The target was prefoldin subunit 5 from Cicadellinae, possibly only one domain of it, and the binder was a 73-residue minibinder. Nothing here rests on a binding measurement: the structures and the effects of substitutions were all computed.

Target sequence: MARPEELQAVDLSKLNIQQLVQVKMQVDQELNLLQDSMHSLKVAVNRFLDAKESLEKMTPECTGRGIMVPLTSSVYISGRIADASKVLLDIGTGFFIQRDLEGARDYFQRKVAFVKDQTEKIQAIGLEKSKIREVLVDVIETKLSQTASVSPKGKPTSRS

Starting design: SRREEIRRLYREIPELLAEMVALQMEDPPGARGGADDPEARAAWERWERRTDRREEEHKRELKRLIAELRALQ

In silico complex, binder last:
Amino acid sequence: MARPEELQAVDLSKLNIQQLVQVKMQVDQELNLLQDSMHSLKVAVNRFLDAKESLEKMTPECTGRGIMVPLTSSVYISGRIADASKVLLDIGTGFFIQRDLEGARDYFQRKVAFVKDQTEKIQAIGLEKSKIREVLVDVIETKLSQTASVSPKGKPTSRS
Amino acid sequence: SRREEIRRLYREIPELLAEMVALQMEDPPGARGGADDPEARAAWERWERRTDRREEEHKRELKRLIAELRALQ
């Protein structure tokens, strides 16, 4: 008949303050791992959005511009942008893929959508864990209040 | 024990997310100097299909790990 929230609170109330602090430290470590993962996901999303935004600045008026095209590291020829509606995607260390502008924008938008979907799943876990942390803090504070009013720390009572 | 399984999930879920991000950051096959090459286009399409398949595998695994975590918490 116990509900998950009620069972968790009852289980925690059976622990002493030292045990509760250890549980809170573990919960804090778990939350930090999720927050680090969230940060990494946000960085990835921002990189893909920056690439998409850069592609949105390309216009058909760029067609026909003169450029220098390398044949070798030392020899160049003149050339022109043949079609500004197609771009070479520079992903990573200089690899290029020719795609039309709509296809290039869609490519990065799909990456953003994928990462955002995973981010939402992790945010939900983080929220659930944060609620557990709040309960831990409340239980610890309650026990500290009870200990302070009943028995001062540091007084040994050895009799056996 | 239940706590050991929860600790495992909190390790494995970030590891899987790192793999998912790394997959998104992988360089596609290059077409340097041969942008309209049909072989380069085919290589890109094969890479894209493999990447899509790996994404779906990762999504299923993440969903399963999250469900397991919620069942234990």

The binder lay against the target with two helices joined by a loop. On helix 1, Tyr10 rested on target Glu30, Leu34, Ile125 and Lys129, while Leu17, Met20, Val21, Gln24 and Met25 covered a largely nonpolar stretch that included target Leu41, Phe48, Phe114 and Ile122.

On helix 2, Trp44 met target Ile97 on a strand, and Glu48 formed salt bridges with target Arg99 and Arg110. The rest of helix 2 followed a target helix from Phe114 to Lys129. Each step was made on the working design, the best one so far, and compared with it.

## Step 1: R70N

R70N was predicted to be deleterious. Binder Arg70, near the end of helix 2, had formed a salt bridge with target Glu128. Asparagine is shorter and uncharged, so it could not supply that pairing. The variant could not be placed confidently on the target, which left the explanation tentative. Arg70 stayed.

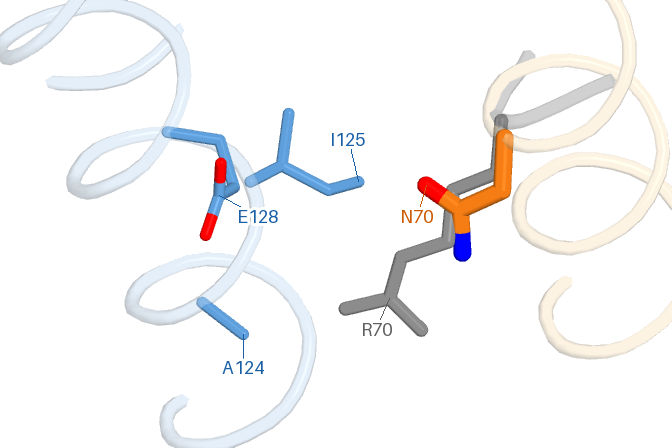
R70N near target Ala124, Ile125 and Glu128, with the old side chain in gray, the new one in orange and target residues in blue. Here and below, any dashes link polar atoms that lie close in one sampled model; some don't hold up in repeat predictions, and the text doesn't count them.

## Step 2: R70P

With R70P, the modelled interface deteriorated sharply, and again no reliable binding arrangement emerged. Proline also removes the charge that paired with target Glu128. In addition, it lacks a backbone NH and tends to disrupt helices, which may explain why it fared worse than asparagine. It was discarded.

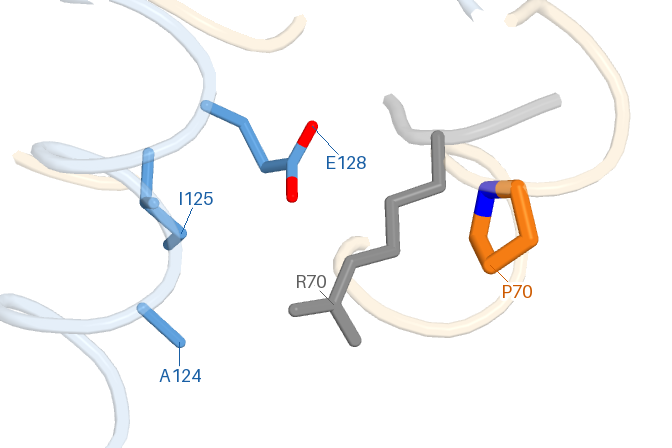
R70P beside target Ala124, Ile125 and Glu128.

## Step 3: A35V

A35V was predicted to be neutral. Ala35, in the binder's loop, had made no consistent contact with the target. The larger valine reached target Leu88 and the binder shifted, but this nonpolar contact brought no net gain. The working design kept alanine.

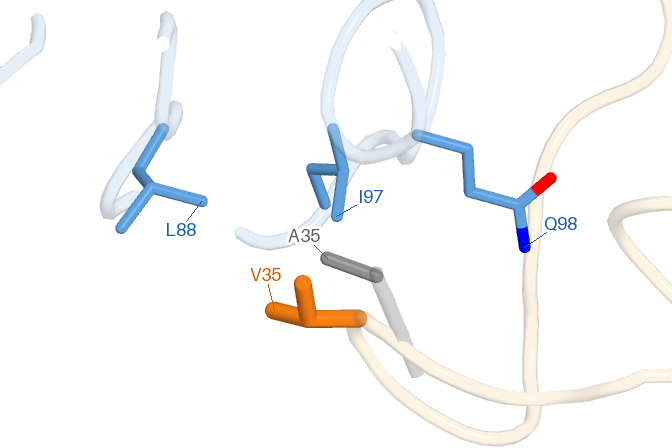
A35V with target Leu88, Ile97 and Gln98.

## Step 4: W44H

W44H was predicted to be very harmful. Binder Trp44 had lain against target Ile97, whereas the histidine variant had no dependable placement. Histidine's smaller, more polar ring was probably a poor partner for that hydrophobic side chain. Tryptophan was retained.

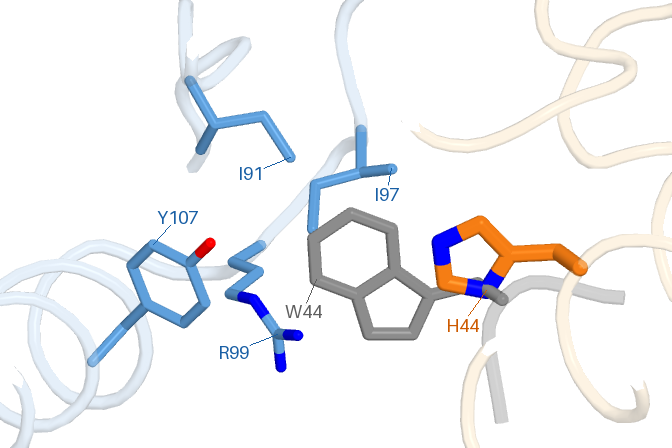
W44H among target Ile91, Ile97, Arg99 and Tyr107.

## Step 5: L17A

The modelled interface improved with L17A. Leu17, on binder helix 1, had packed against target Ile122; alanine only grazed that residue, Ser37 and Leu41. The binder shifted, bringing its Val21 onto target Ser40 and its Gln24 onto target Val115, while its Glu55 gained a salt bridge with target Lys111. Binder Met25 lost target Phe48.

Removing bulk seemingly let the helices settle more favorably, so the benefit may have arisen away from the substituted site. L17A entered the working design.

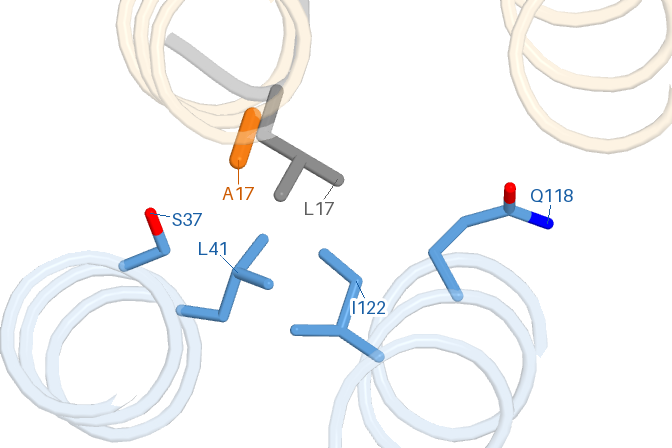
L17A with target Ser37, Leu41, Gln118 and Ile122.

## Step 6: A35P

A35P was predicted to be harmless. The binder's loop traded a glancing contact with target Leu88 for an equally faint one with Gln98, and binder Trp44 picked up target Ile91. Loops often accommodate proline more readily than helices do, but it offered no advantage and was not kept.

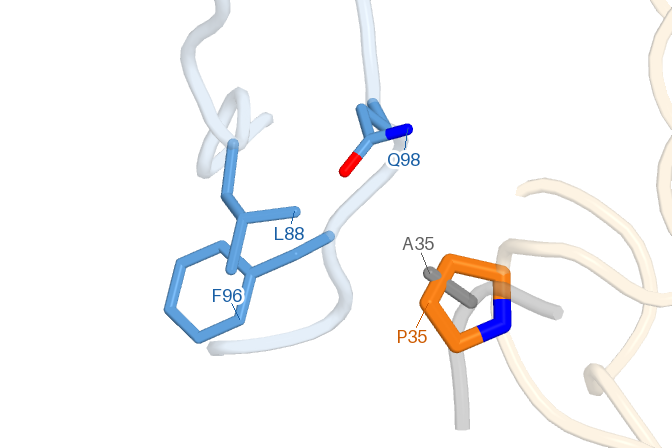
A35P near target Leu88, Phe96 and Gln98.

## Step 7: E55S

E55S was predicted to be strongly deleterious. Glu55, on binder helix 2, had both paired with target Lys111 and leaned on Phe114. Serine kept the Phe114 contact but lost the salt bridge.

The binder moved, and although helix 1 found other contacts, its Pro14, Val21 and Gln24 left target Leu33, Ser40 and Val115, respectively. The charge pair had probably helped hold the arrangement reached in step 5. Glu55 remained.

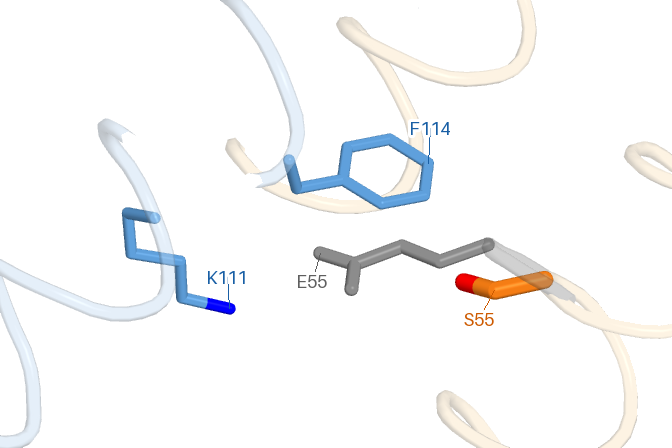
E55S next to target Lys111 and Phe114.

## Step 8: L62I

L62I made the modelled interface deteriorate. Leu62, on binder helix 2, had nestled against target Gln118, Lys121 and Ile122, but isoleucine merely brushed Gln118. The binder shifted, gaining some helix 1 contacts while losing the same ones as in step 7. Isoleucine has leucine's volume but branches nearer the backbone, so shape was the likely problem. Leucine was kept.

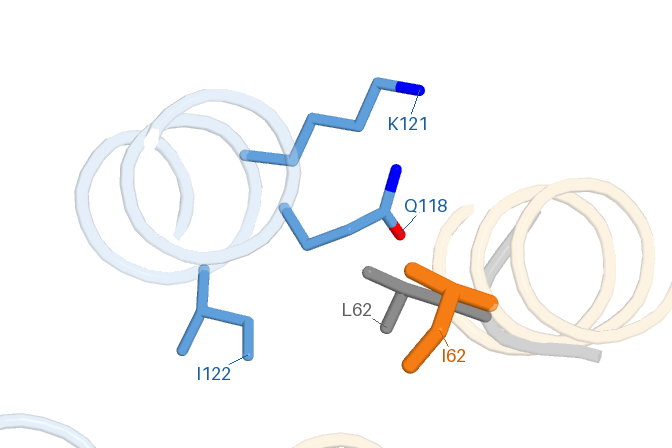
L62I against target Gln118, Lys121 and Ile122.

## Step 9: R2Y

The predicted effect of R2Y was neutral. At this position, at the start of binder helix 1, neither arginine nor tyrosine held a lasting contact with the target. Far away, binder Trp47 gained a contact with target Tyr107, without evident benefit. The substitution was dropped.

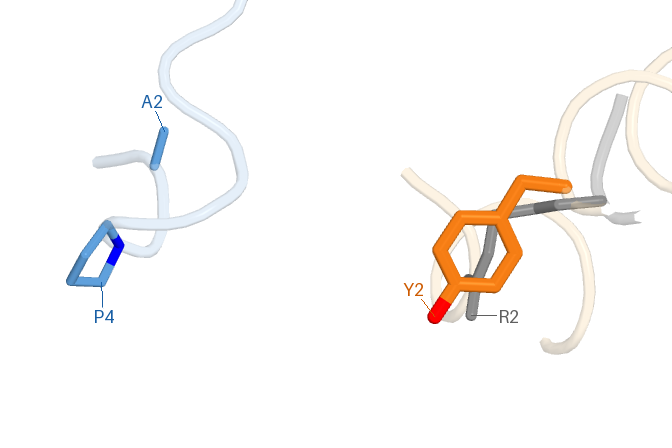
R2Y with target Ala2 and Pro4.

## Step 10: M20F

M20F left the modelled interface about as good as before. Met20, on binder helix 1, had touched target Gln118, and phenylalanine extended this to Leu41, Phe114 and Val115. Binder His58 also reached target Gln118. The ring suited these largely hydrophobic surroundings, and the contacts did not explain why it brought no gain. Methionine stayed.

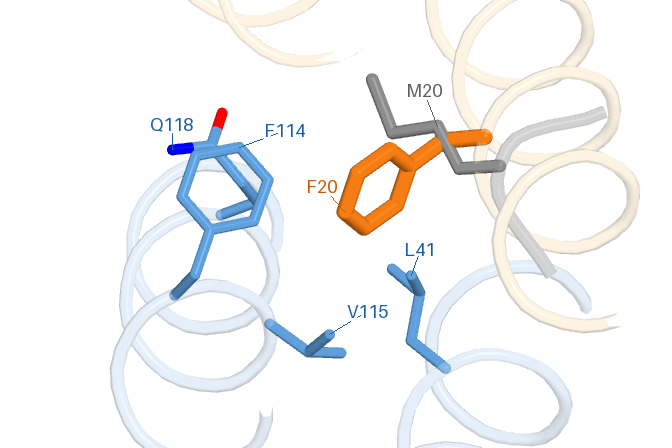
M20F among target Leu41, Phe114, Val115 and Gln118.

## Step 11: W44F

W44F was predicted to be beneficial. In the working design, binder Trp44 by then only skimmed target Phe95. Phenylalanine packed against both Phe95 and Ile97, although binder Lys59 lost target Phe114.

A compact, nonpolar ring appeared to fit this patch better than the bulky indole. It also suggested that histidine's trouble in step 4 was polarity more than reduced size, though that step preceded L17A. W44F was carried forward alongside L17A.

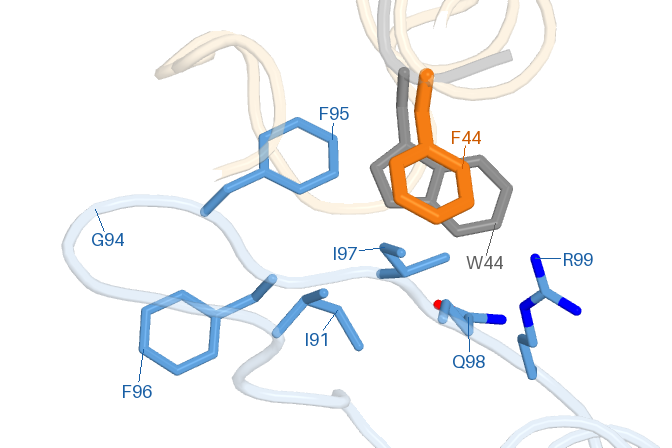
W44F with target Ile91 and the stretch from Gly94 to Arg99.

## Step 12: Q24Y

Q24Y was predicted to be harmful. Gln24, on binder helix 1, had rested on target Phe48 and Val115. Tyrosine kept these and added Phe114, and binder Asp52 formed a salt bridge with target Lys111. These gains did not account for the poorer result, although the rigid ring may have been awkward to accommodate. Glutamine was retained.

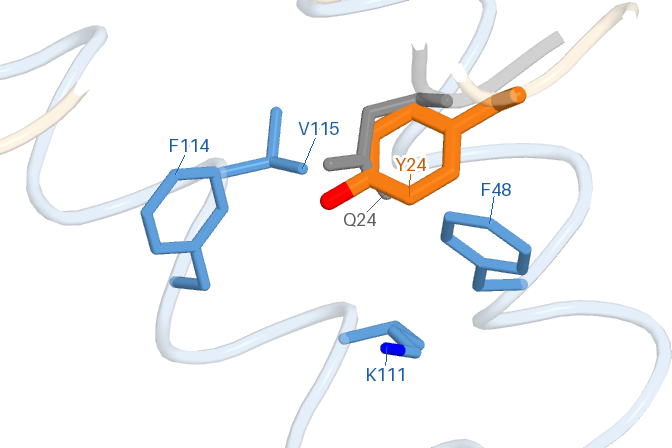
Q24Y beside target Phe48, Lys111, Phe114 and Val115.

## Step 13: A35P

Repeated with Phe44 now in the binder, A35P was again predicted to be neutral. Alanine had lightly touched target Leu88 and Gln98, and proline added only a marginal contact with Phe96. This loop position seemed too peripheral to matter much, and the working design was unchanged.

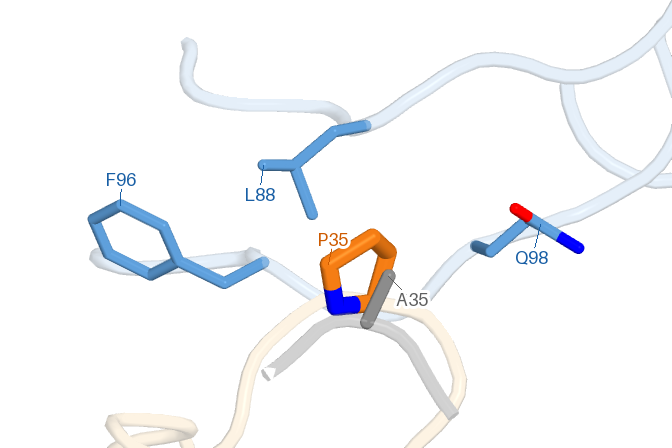
A35P alongside target Leu88, Phe96 and Gln98.

## Step 14: P14H

P14H was predicted to be helpful. Pro14, within binder helix 1, had packed on target Leu33. Histidine preserved that contact and added a hydrogen bond to target Asp36. Elsewhere, binder Arg3 gained hydrogen bonds with target Gln26, and binder Arg41 bonded to the backbone of target Gln98.

Histidine can both pack and donate a hydrogen bond, which suits a site with adjacent nonpolar and acidic residues. Replacing proline may also have steadied the helix; the two effects could not be separated. P14H joined the working design.

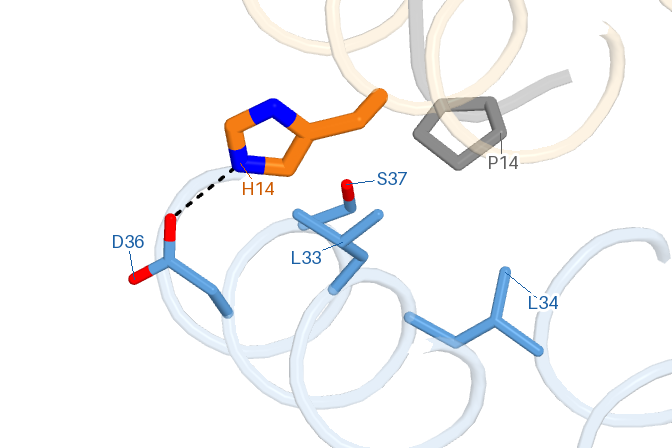
P14H with target Leu33, Leu34, Asp36 and Ser37.

## Step 15: M20S

M20S was predicted to be harmless. Binder Met20 had lain against target Leu41 and Gln118, whereas serine touched Phe114 and hydrogen-bonded to Gln118. Binder Gln24 and His58 also met target Phe114 and binder Arg7 bonded to target Gln26, but binder Arg41 lost its bond to the target backbone. With both phenylalanine and serine tolerated, position 20 appeared undemanding. Met20 was left in place.

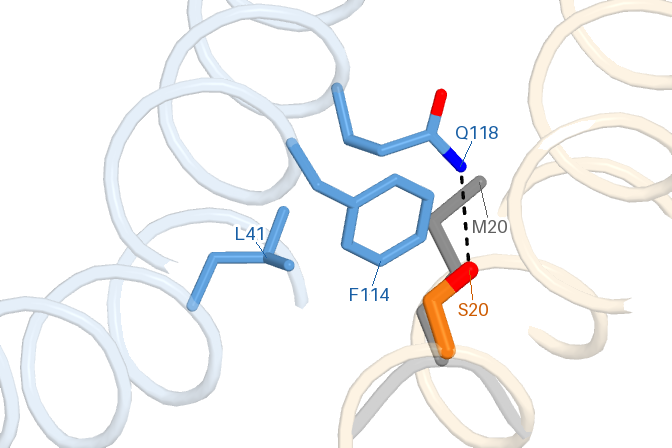
M20S near target Leu41, Phe114 and Gln118.

## Step 16: I13F

Under I13F, the modelled interface deteriorated. Ile13, on binder helix 1, had packed against target Ile122. Phenylalanine met target Leu34 instead, and binder Arg41 lost its hydrogen bond to the backbone of target Gln98. The ring may have been too large for the space isoleucine occupied. The substitution was not adopted.

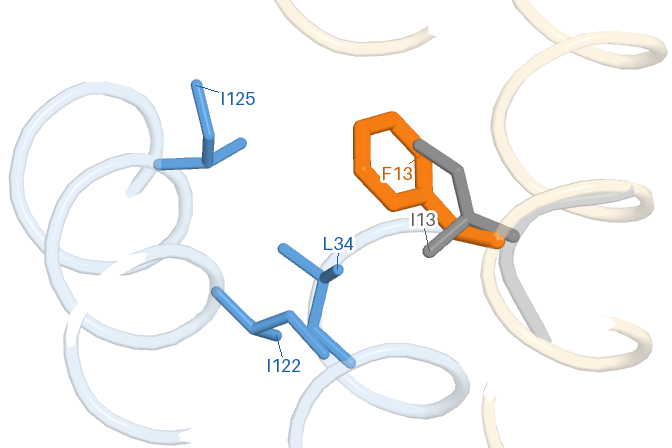
I13F among target Leu34, Ile122 and Ile125.

## The final design

The best design combined P14H, L17A and W44F. It was predicted to be far better than the start, and its interface was modelled with confidence.

Final sequence: SRREEIRRLYREIHELAAEMVALQMEDPPGARGGADDPEARAAFERWERRTDRREEEHKRELKRLIAELRALQ

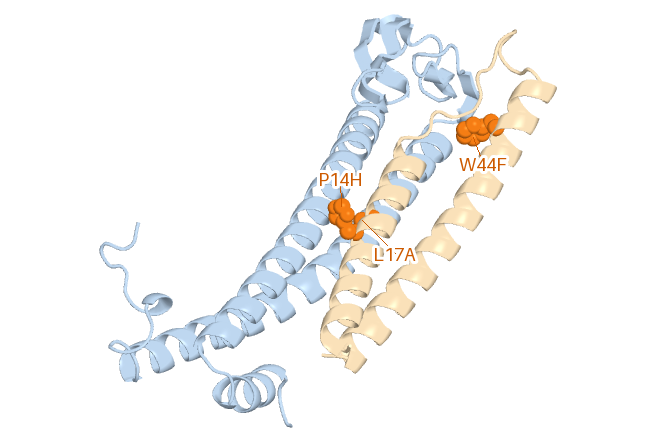
The whole final complex, with the target in pale blue, the binder in pale orange and side chains that differ from the start as orange spheres.

## What the predictions favor

On binder helix 1, the predictions favored histidine at 14 beside target Leu33 and Asp36, a small residue at 17 facing target Ser37, isoleucine at 13 against target Ile122, and glutamine at 24 by target Phe48, Lys111 and Val115. On helix 2, they favored a compact nonpolar ring at 44 against target Phe95 and Ile97, and leucine at 62 against target Gln118, Lys121 and Ile122. Complementary charges also appeared important: binder Glu55 for target Lys111, and binder Arg70 for target Glu128.

Binder Tyr10, Val21, Met25, Ile66 and Leu69 supplied further packing, and Glu48 paired with target Arg99 and Arg110, but none of these was varied. Binder positions 2, 20 and 35 tolerated the substitutions tried without gaining from them.

The predictions argued against removing the charge at binder position 55 or 70, and especially against proline at 70. They also disfavored histidine at 44, isoleucine at 62, and the aromatic rings tried at 13 and 24. Against this target, a side chain's fit appeared to matter more than how many residues it touched.